Substitutions in an antibody Fv against a putative L-lactate dehydrogenase operon regulatory protein

The starting antibody covers the N-terminus of its target, the helix that follows, and a nearby loop at the end of another helix. This surface, which mixes charged and hydrophobic side chains, belongs to a putative L-lactate dehydrogenase operon regulatory protein from Pseudomonadota. All structures and outcomes here are computed, and none is measured.

Target: MRLADHVVEKLLALVQSRGLQAGQRLPAERQLAEELGVSRTSVREAIQKLASQGVLAARRGDGTYLQSTAPAEWLQDALAPLAA

Starting design: VH: QVQLVESGGGSVQPGRSLRLSCEASGFTFSQDFMHWVRQPPGKGLEWVSSITPSGSGTAYADSVKGRFTISRDNARNSLYLQMNSLRLEDTAFYYCAKDAFLGGLNSDDLGYWGQGTLVTVSS VL: QSVLTQPPSASGTPGQRVTISCSGSSSNIGGNPAYWYQQLPGTAPKLLIYRNNRRPSGVPDRFSGSRSGTSASLAISGLRSEDEADYYCAALDDSEDVLVVFGTGTKVTVL

The predicted pose of the binder on its target:
Amino acid sequence: MRLADHVVEKLLALVQSRGLQAGQRLPAERQLAEELGVSRTSVREAIQKLASQGVLAARRGDGTYLQSTAPAEWLQDALAPLAA
Amino acid sequence: QVQLVESGGGSVQPGRSLRLSCEASGFTFSQDFMHWVRQPPGKGLEWVSSITPSGSGTAYADSVKGRFTISRDNARNSLYLQMNSLRLEDTAFYYCAKDAFLGGLNSDDLGYWGQGTLVTVSS
Amino acid sequence: QSVLTQPPSASGTPGQRVTISCSGSSSNIGGNPAYWYQQLPGTAPKLLIYRNNRRPSGVPDRFSGSRSGTSASLAISGLRSEDEADYYCAALDDSEDVLVVFGTGTKVTVL
């Protein structure tokens, strides 16, 4: 398991704990890397994994957004392989 | 206060198994990454294994991959290391360590290690 | 397996400044914060510096850390006899083969 897989779990916990709603923007990658104490490379990789699952949308030059179609039930399905 | 108490170390012959335990208190164990780190007597620190808060994600050093298994029981605040097919080079103090690397910025409970349990593998 | 390279020893007289280098790669120190541990003889390691330059409660401010490029540095100012110990750097690693990497260790001797 790579560092980025742990960062996926941290990002999902952050979304939940901060009550982020669909359409809201996540902190910038550099800020996330600093907050989580990990490399920007691992944050970017984690965002890409969550984007491929439809949880986040990364817009080049504009930031990362929580998808408008990601209800709590759908997030649980996306997390199942990473949580136990 | 954070406390980590390892147990289960001992002397065994090569090829045998041991199971180490670590009992945790003084923090929310289920919300934290945990690590096993070893130190051969008179030598340096070597990362062995890590586990996510839920227990769903694990990582292993190449030297132990396939032989060692990390696990946790969050209801009992316990961390485990199952060590199979032990080799002479596995001889070390084994430390249970609360994560300092992946946690938040605001915790004074970072960086706590147990006092270690000695595993000796000898013929 | 990747390791962080440290000098095997360093020394100074009481009151002097001692620095310990920690050399890594782009996958660890180059992108991830550095951590430092102190290990007094016969004891478990104790966290001395986290997130490059932060001190846990109870660690004196004469201990300081920095990171630049793929290297990190620990500085001990006002060296005291109780600082005689082994010092290890550590970092997370981005690669698949290792999650946490430790330094080779530096024995600090107070002359």

HC and LC mark the binder's heavy and light chains, and residues without either label are the target's. Numbering is sequential along each chain. The current lead, the best design so far, is initially the starting design.

1. HC Ser56 grazes Glu9, HC Asn106 has no lasting contact, and LC Arg51 hydrogen-bonds to the Glu34 and Glu35 backbone while resting against Gly37. What do HC serine 56 to isoleucine, HC asparagine 106 to aspartate and LC arginine 51 to lysine do to affinity? Result: They lower predicted affinity sharply. No reliable bound structure emerges to show why.

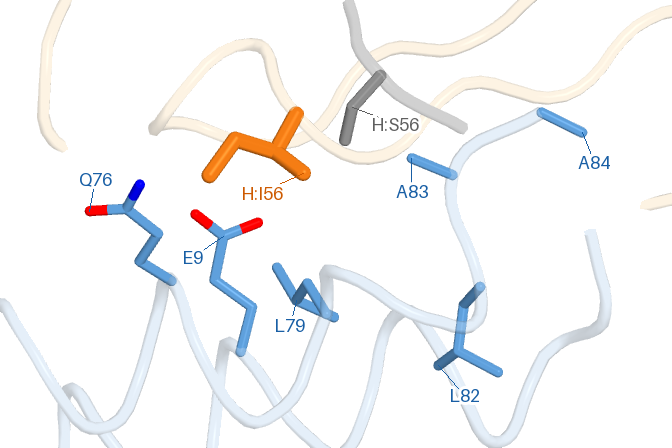
HC serine 56 to isoleucine near Glu9, Leu79 and Ala83, with the old side chain gray, the new one orange and target residues blue. Throughout, dashed lines are the polar contacts of just the one model drawn; some don't hold up in repeat predictions, and the text doesn't count them.

2. The same two hydrogen bonds from LC Arg51 are in play, while HC Asn106 lacks a partner. Do HC asparagine 106 to aspartate and LC arginine 51 to lysine hurt or help binding? Result: They hurt predicted binding badly. The pose is uncertain, but this pair is harmful here even without HC Ile56.

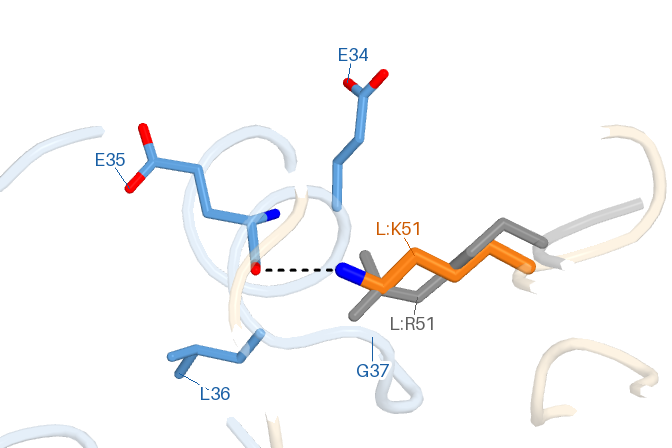
LC arginine 51 to lysine beside Glu34, Glu35 and Gly37.

3. LC Gly31 skims Val38, Ser39 and Arg40, LC Pro33 lies against Gly37, and LC Glu96 meets Arg2. Is the variant with LC glycine 31 to aspartate, LC proline 33 to isoleucine and LC glutamate 96 to asparagine a weaker or stronger partner? Result: Much weaker, by prediction. Its contacts cannot be assigned, though replacing both glycine and proline may reshape CDR-L1.

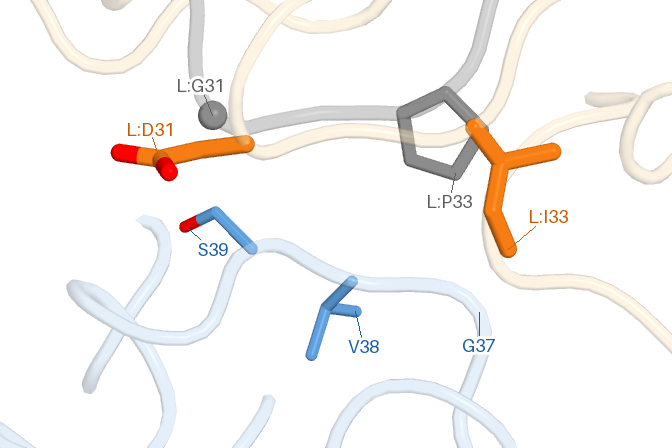
LC proline 33 to isoleucine and LC glycine 31 to aspartate near Gly37, Val38 and Ser39.

4. HC Pro53 brushes Glu9, and LC Arg51 holds the Glu34 and Glu35 backbone. Would HC proline 53 to serine with LC arginine 51 to lysine disrupt binding? Result: Yes, modelled binding is severely disrupted. No dependable pose is found. LC Lys51 is common to three losing variants, which makes it suspect in this background, but none tests it alone.

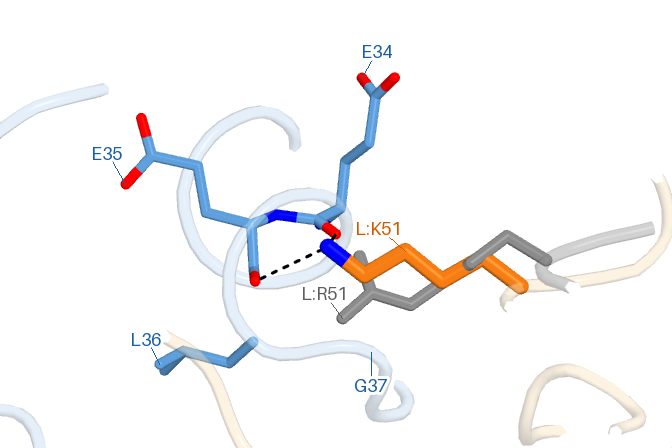
LC arginine 51 to lysine alongside Glu34 through Gly37.

5. HC Phe33 presses against His6 and Lys10, while HC Gly57 and HC Thr58 just reach Met1. With HC phenylalanine 33 to leucine, HC glycine 57 to valine and HC threonine 58 to valine, is the variant worse at binding than the current lead? Result: Yes, it is predicted to be worse. Its placement is unclear, so lost aromatic packing is only a possible cause.

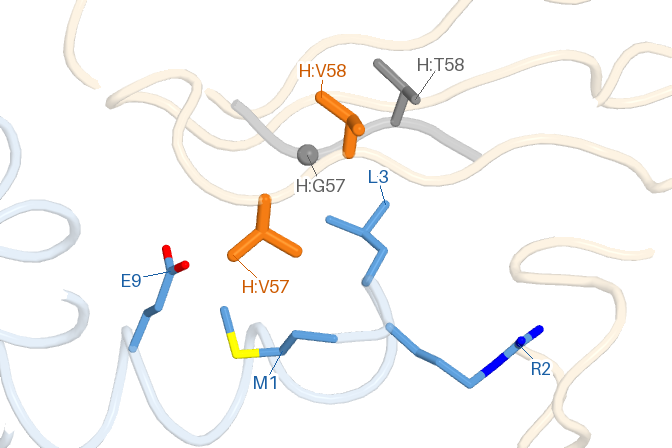
HC glycine 57 to valine and HC threonine 58 to valine near Met1 and Glu9.

6. HC Gln31 has no stable contact, HC Ser56 grazes Glu9, and LC Asn32 touches Ser39 and hydrogen-bonds to its backbone. What do HC glutamine 31 to leucine, HC serine 56 to isoleucine and LC asparagine 32 to leucine do to affinity? Result: They raise computed affinity greatly, and this variant becomes the current lead. HC Leu31 settles against Ala13, Gln16 and Ser17, and HC Ile56 against Leu79 and Ala83, while LC Leu32 makes only glancing contacts. The binder shifts, giving up its Ser39 hydrogen bonds and bringing HC Leu105 onto Leu14. Broader hydrophobic packing probably helps, though no single substitution can take the credit.

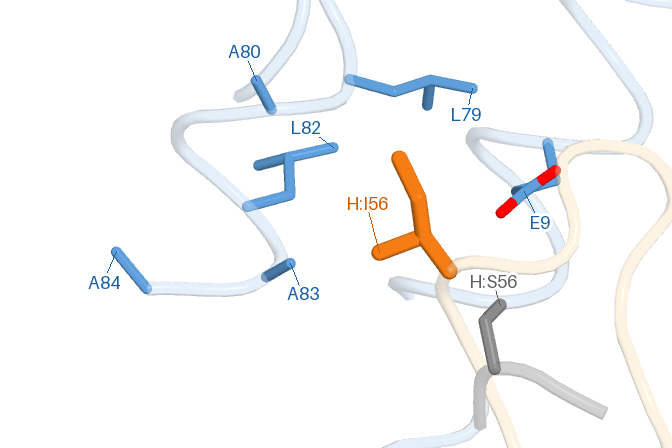
HC serine 56 to isoleucine near Leu79, Leu82 and Ala83.

7. HC Ile56 now covers Leu79 and Ala83, and HC Gly103 lightly touches Lys10 and Leu36. Do HC isoleucine 56 to serine and HC glycine 103 to proline hurt or help? Result: They hurt predicted binding severely. There is no trustworthy pose, but serine may forfeit the hydrophobic contact, and proline may distort CDR-H3.

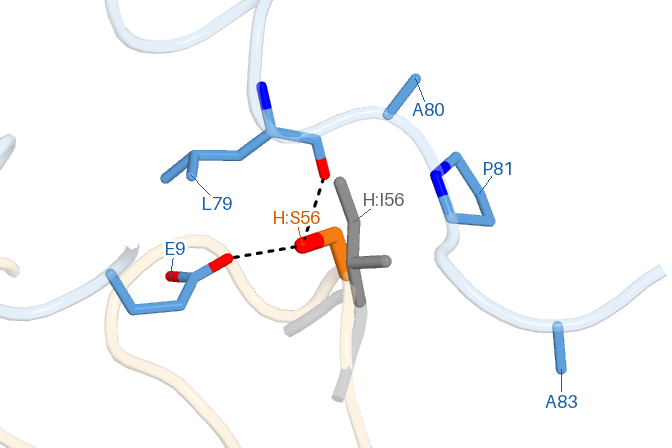
HC isoleucine 56 to serine near Glu9, Leu79 and Ala83.

8. HC Asp32 just reaches Lys10, while LC Arg51 leans on Glu35 and hydrogen-bonds to its backbone. Do HC aspartate 32 to glutamate and LC arginine 51 to lysine make a weaker or stronger partner? Result: Stronger, the prediction suggests, and both join the current lead. LC Lys51 keeps arginine's contacts and HC Glu32 finds no steady partner, so the contacts leave the gain unexplained. The lysine seen in earlier losing variants is evidently acceptable in this background.

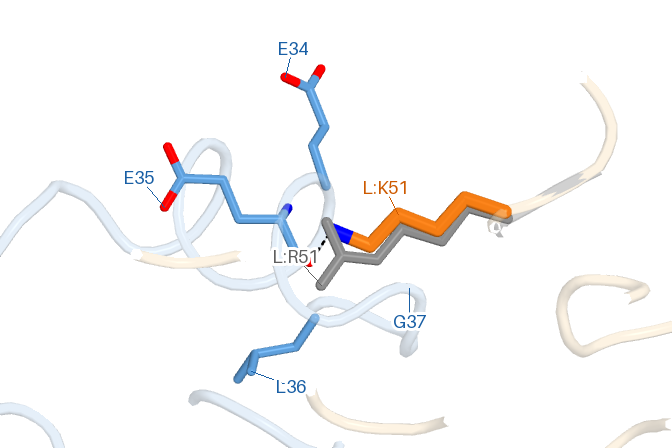
LC arginine 51 to lysine near Glu35, Leu36 and Gly37.

9. HC Pro53 rests on Glu9, HC Asn106 touches and hydrogen-bonds to Arg18, and HC Ser107 has no consistent contact. Would HC proline 53 to serine, HC asparagine 106 to aspartate and HC serine 107 to lysine disrupt binding? Result: No, they enhance modelled binding, and all three enter the current lead. HC Ser53 hydrogen-bonds to Glu9, HC Asp106 forms a salt bridge with Arg18 and a hydrogen bond to Ser17, and HC Lys107 stays unengaged. HC Glu32 also pairs with Lys10, which loses its bond to the HC Leu102 backbone. Better matching of polar groups and charges plausibly explains the gain.

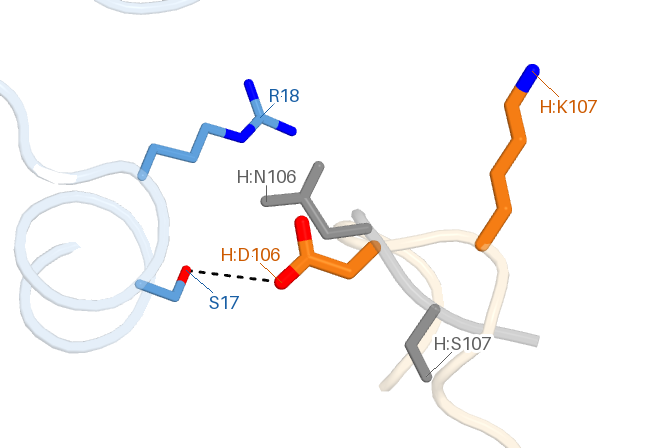
HC asparagine 106 to aspartate and HC serine 107 to lysine with Ser17 and Arg18.

10. HC Phe33 spans His6, Glu9 and Lys10, HC Ser53 hydrogen-bonds to Glu9, and HC Gly104 brushes Glu35. With HC phenylalanine 33 to tyrosine, HC serine 53 to arginine and HC glycine 104 to serine, is binding worse than in the current lead? Result: Yes, far worse by prediction. HC Tyr33 adds a hydrogen bond to His6 and HC Arg53 a salt bridge with Glu9, but HC Thr52 loses its His6 packing and Glu9 bond. HC Asp99 replaces HC Glu32 in pairing with Lys10. The larger side chains may crowd an already well-fitted region.

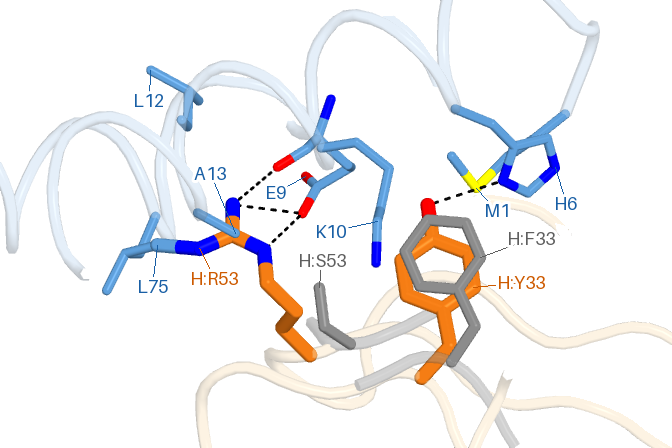
HC phenylalanine 33 to tyrosine and HC serine 53 to arginine near His6, Glu9 and Lys10.

11. LC Leu32 skims Leu3 and Gly37, and LC Pro33 sits against Gly37. What do LC leucine 32 to valine and LC proline 33 to glutamate do to affinity? Result: They lower expected affinity steeply. Both positions keep their contacts, yet HC Asp106 loses Ser17 and Arg18. Losing proline's rigidity, or adding negative charge near Glu34 and Glu35, may be responsible.

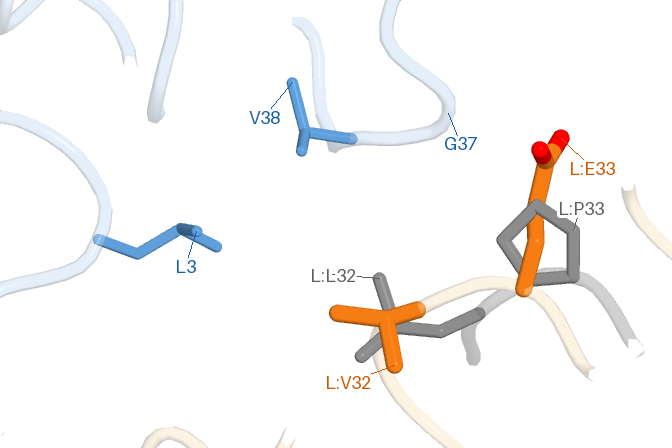
LC leucine 32 to valine and LC proline 33 to glutamate near Leu3, Gly37 and Val38.

12. HC Leu31 contacts Ala13, Gln16 and Ser17, HC Ile56 covers Leu79, Leu82 and Ala83, and LC Lys51 bonds to the Glu35 backbone. Do HC leucine 31 to phenylalanine, HC isoleucine 56 to leucine and LC lysine 51 to glutamate hurt or help? Result: They hurt computed binding greatly. HC Phe31 keeps the same partners, HC Leu56 misses Leu82, and LC Glu51 moves to Gly37 without the hydrogen bond. Reversing the charge beside two target glutamates is a likely contributor.

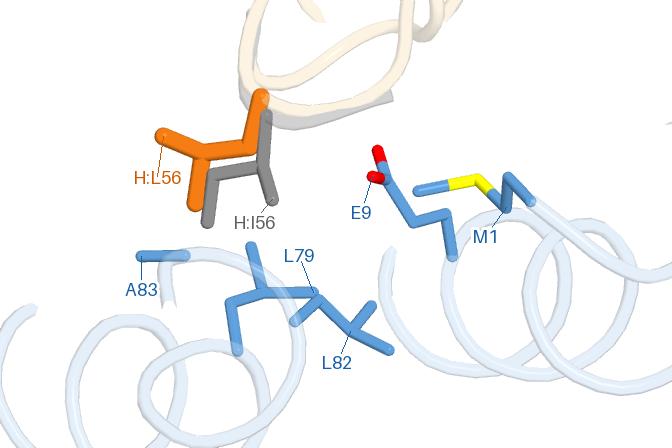
HC isoleucine 56 to leucine near Leu79, Leu82 and Ala83.

13. HC Leu105 nestles among Lys10, Leu14 and Leu36, its backbone bonded to Arg18, and LC Asp97 hydrogen-bonds to the Met1 backbone. Do HC leucine 105 to threonine and LC aspartate 97 to isoleucine make a weaker or stronger partner? Result: Far weaker, as modelled. HC Thr105 only grazes Ser17, HC Asp106 loses both its bonds, and LC Ile97 merely rests on Met1. Threonine is probably too short and polar for the hydrophobic patch.

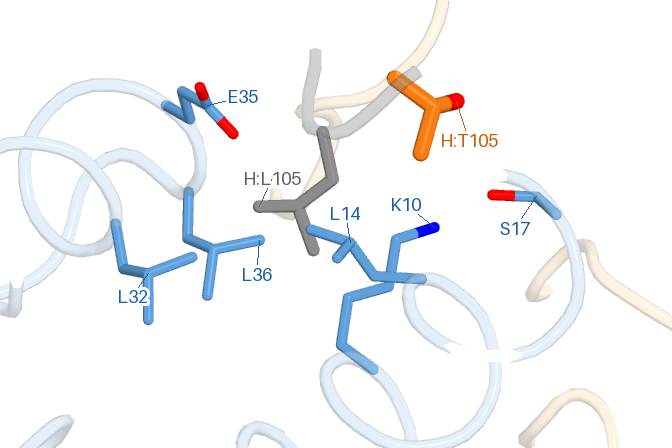
HC leucine 105 to threonine near Lys10, Leu14 and Leu36.

14. HC Phe33 lies across His6, Glu9 and Lys10, and HC Ser53 bonds to Glu9. Would HC phenylalanine 33 to isoleucine and HC serine 53 to threonine disrupt binding? Result: Yes, predicted binding is badly disrupted. HC Thr53 engages Glu9 more extensively, but HC Ile33 misses Lys10, and HC Leu31 leaves Ala13 and Ser17. A branched side chain may be a poor replacement for the broad, flat ring.

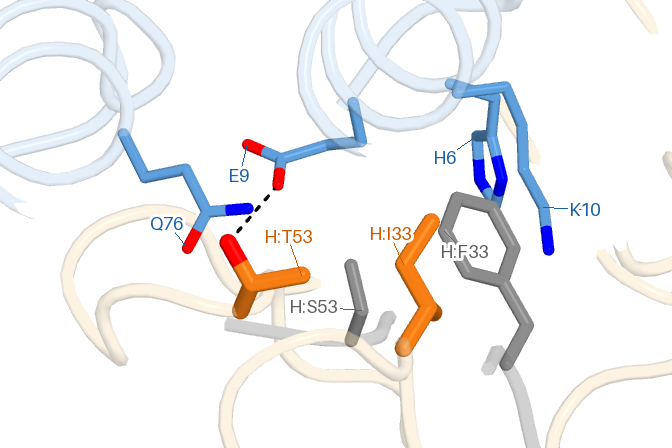
HC phenylalanine 33 to isoleucine and HC serine 53 to threonine near His6, Glu9 and Lys10.

15. HC Leu31 meets Ala13, Gln16 and Ser17, HC Phe33 covers His6, Glu9 and Lys10, and HC Gly57 brushes Met1 and Glu9. With HC leucine 31 to phenylalanine, HC phenylalanine 33 to glutamate and HC glycine 57 to serine, is binding worse than in the current lead? Result: Yes, computed binding is much worse. HC Glu33 trades the ring's packing for a hydrogen bond to His6, HC Phe31 lacks the Ala13 contact, and HC Glu32 loses Lys10. Reduced packing along the helix likely outweighs the closer contact of HC Ser57 with Met1.

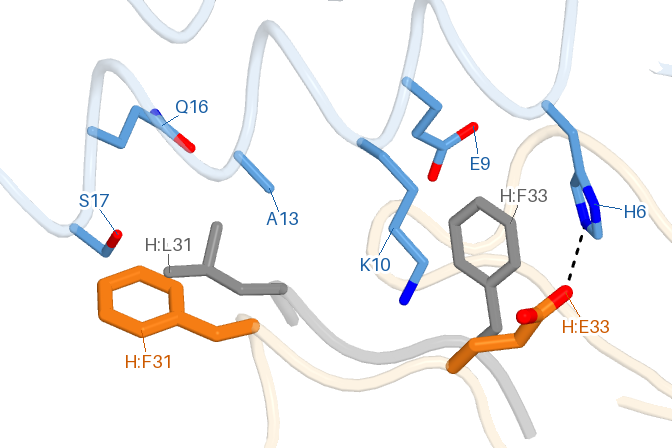
HC leucine 31 to phenylalanine and HC phenylalanine 33 to glutamate near His6, Lys10, Ala13 and Ser17.

16. HC Asp99 grazes Lys10, HC Leu102 rests on His6 and Lys10, and HC Leu105 contacts Lys10, Leu14, Arg18 and Leu36. What do HC aspartate 99 to asparagine, HC leucine 102 to proline and HC leucine 105 to isoleucine do to affinity? Result: They lower predicted affinity sharply. The binder shifts, HC Asn99 and HC Pro102 have no lasting contacts, and HC Ile105 lies against Leu14, Glu35 and Leu36. Lost packing on His6 and Lys10, perhaps with a reshaped CDR-H3, could explain the drop.

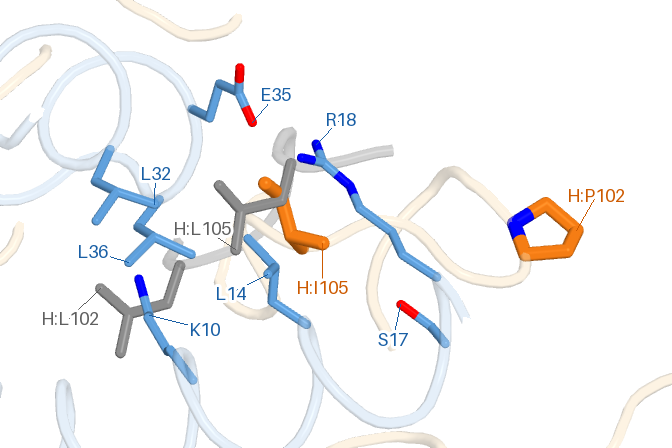
HC leucine 105 to isoleucine and HC leucine 102 to proline near Lys10, Leu14 and Leu36.

The best design overall is variant 9, which also carries the substitutions of variants 6 and 8. It is predicted to bind far better than the starting design, and its interface is modelled with confidence.

Final design: VH: QVQLVESGGGSVQPGRSLRLSCEASGFTFSLEFMHWVRQPPGKGLEWVSSITSSGIGTAYADSVKGRFTISRDNARNSLYLQMNSLRLEDTAFYYCAKDAFLGGLDKDDLGYWGQGTLVTVSS VL: QSVLTQPPSASGTPGQRVTISCSGSSSNIGGLPAYWYQQLPGTAPKLLIYKNNRRPSGVPDRFSGSRSGTSASLAISGLRSEDEADYYCAALDDSEDVLVVFGTGTKVTVL

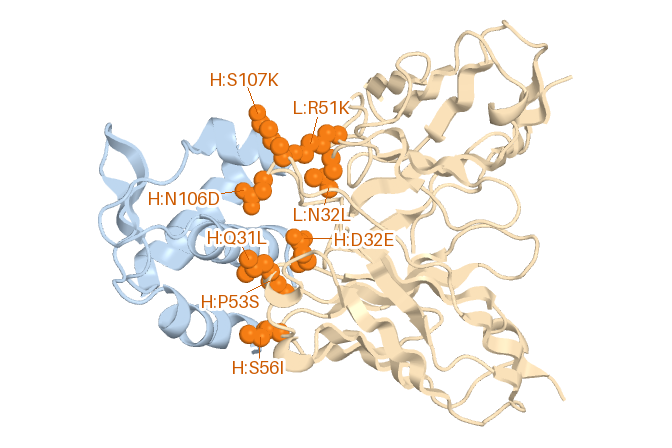
The final complex, with the target pale blue, the binder pale orange and side chains that differ from the start as orange spheres.

The predictions favor nonpolar packing along the target's first helix: phenylalanine at HC 33 and leucine at HC 102 over His6 and Lys10, leucine at HC 31 on Ala13, and leucine at HC 105 between Leu14 and Leu36. Isoleucine at HC 56 extends this packing to Leu79, Leu82 and Ala83. They also favor small hydroxyl side chains at HC 52 to 54 for Glu9, acidic ones at HC 32 and HC 106 for Lys10 and Arg18, a positively charged donor at LC 51 for the Glu35 backbone, and proline at LC 33 against Gly37, while CDR-L3 holds the N-terminus.

The cautions are less certain, because every variant combines substitutions. The predictions disfavor replacing HC Phe33, putting proline into CDR-H3, a small polar residue at HC 105, and acidic side chains facing Glu34 through Gly37. Extra hydrogen bonds do not appear to compensate for lost packing on the helix.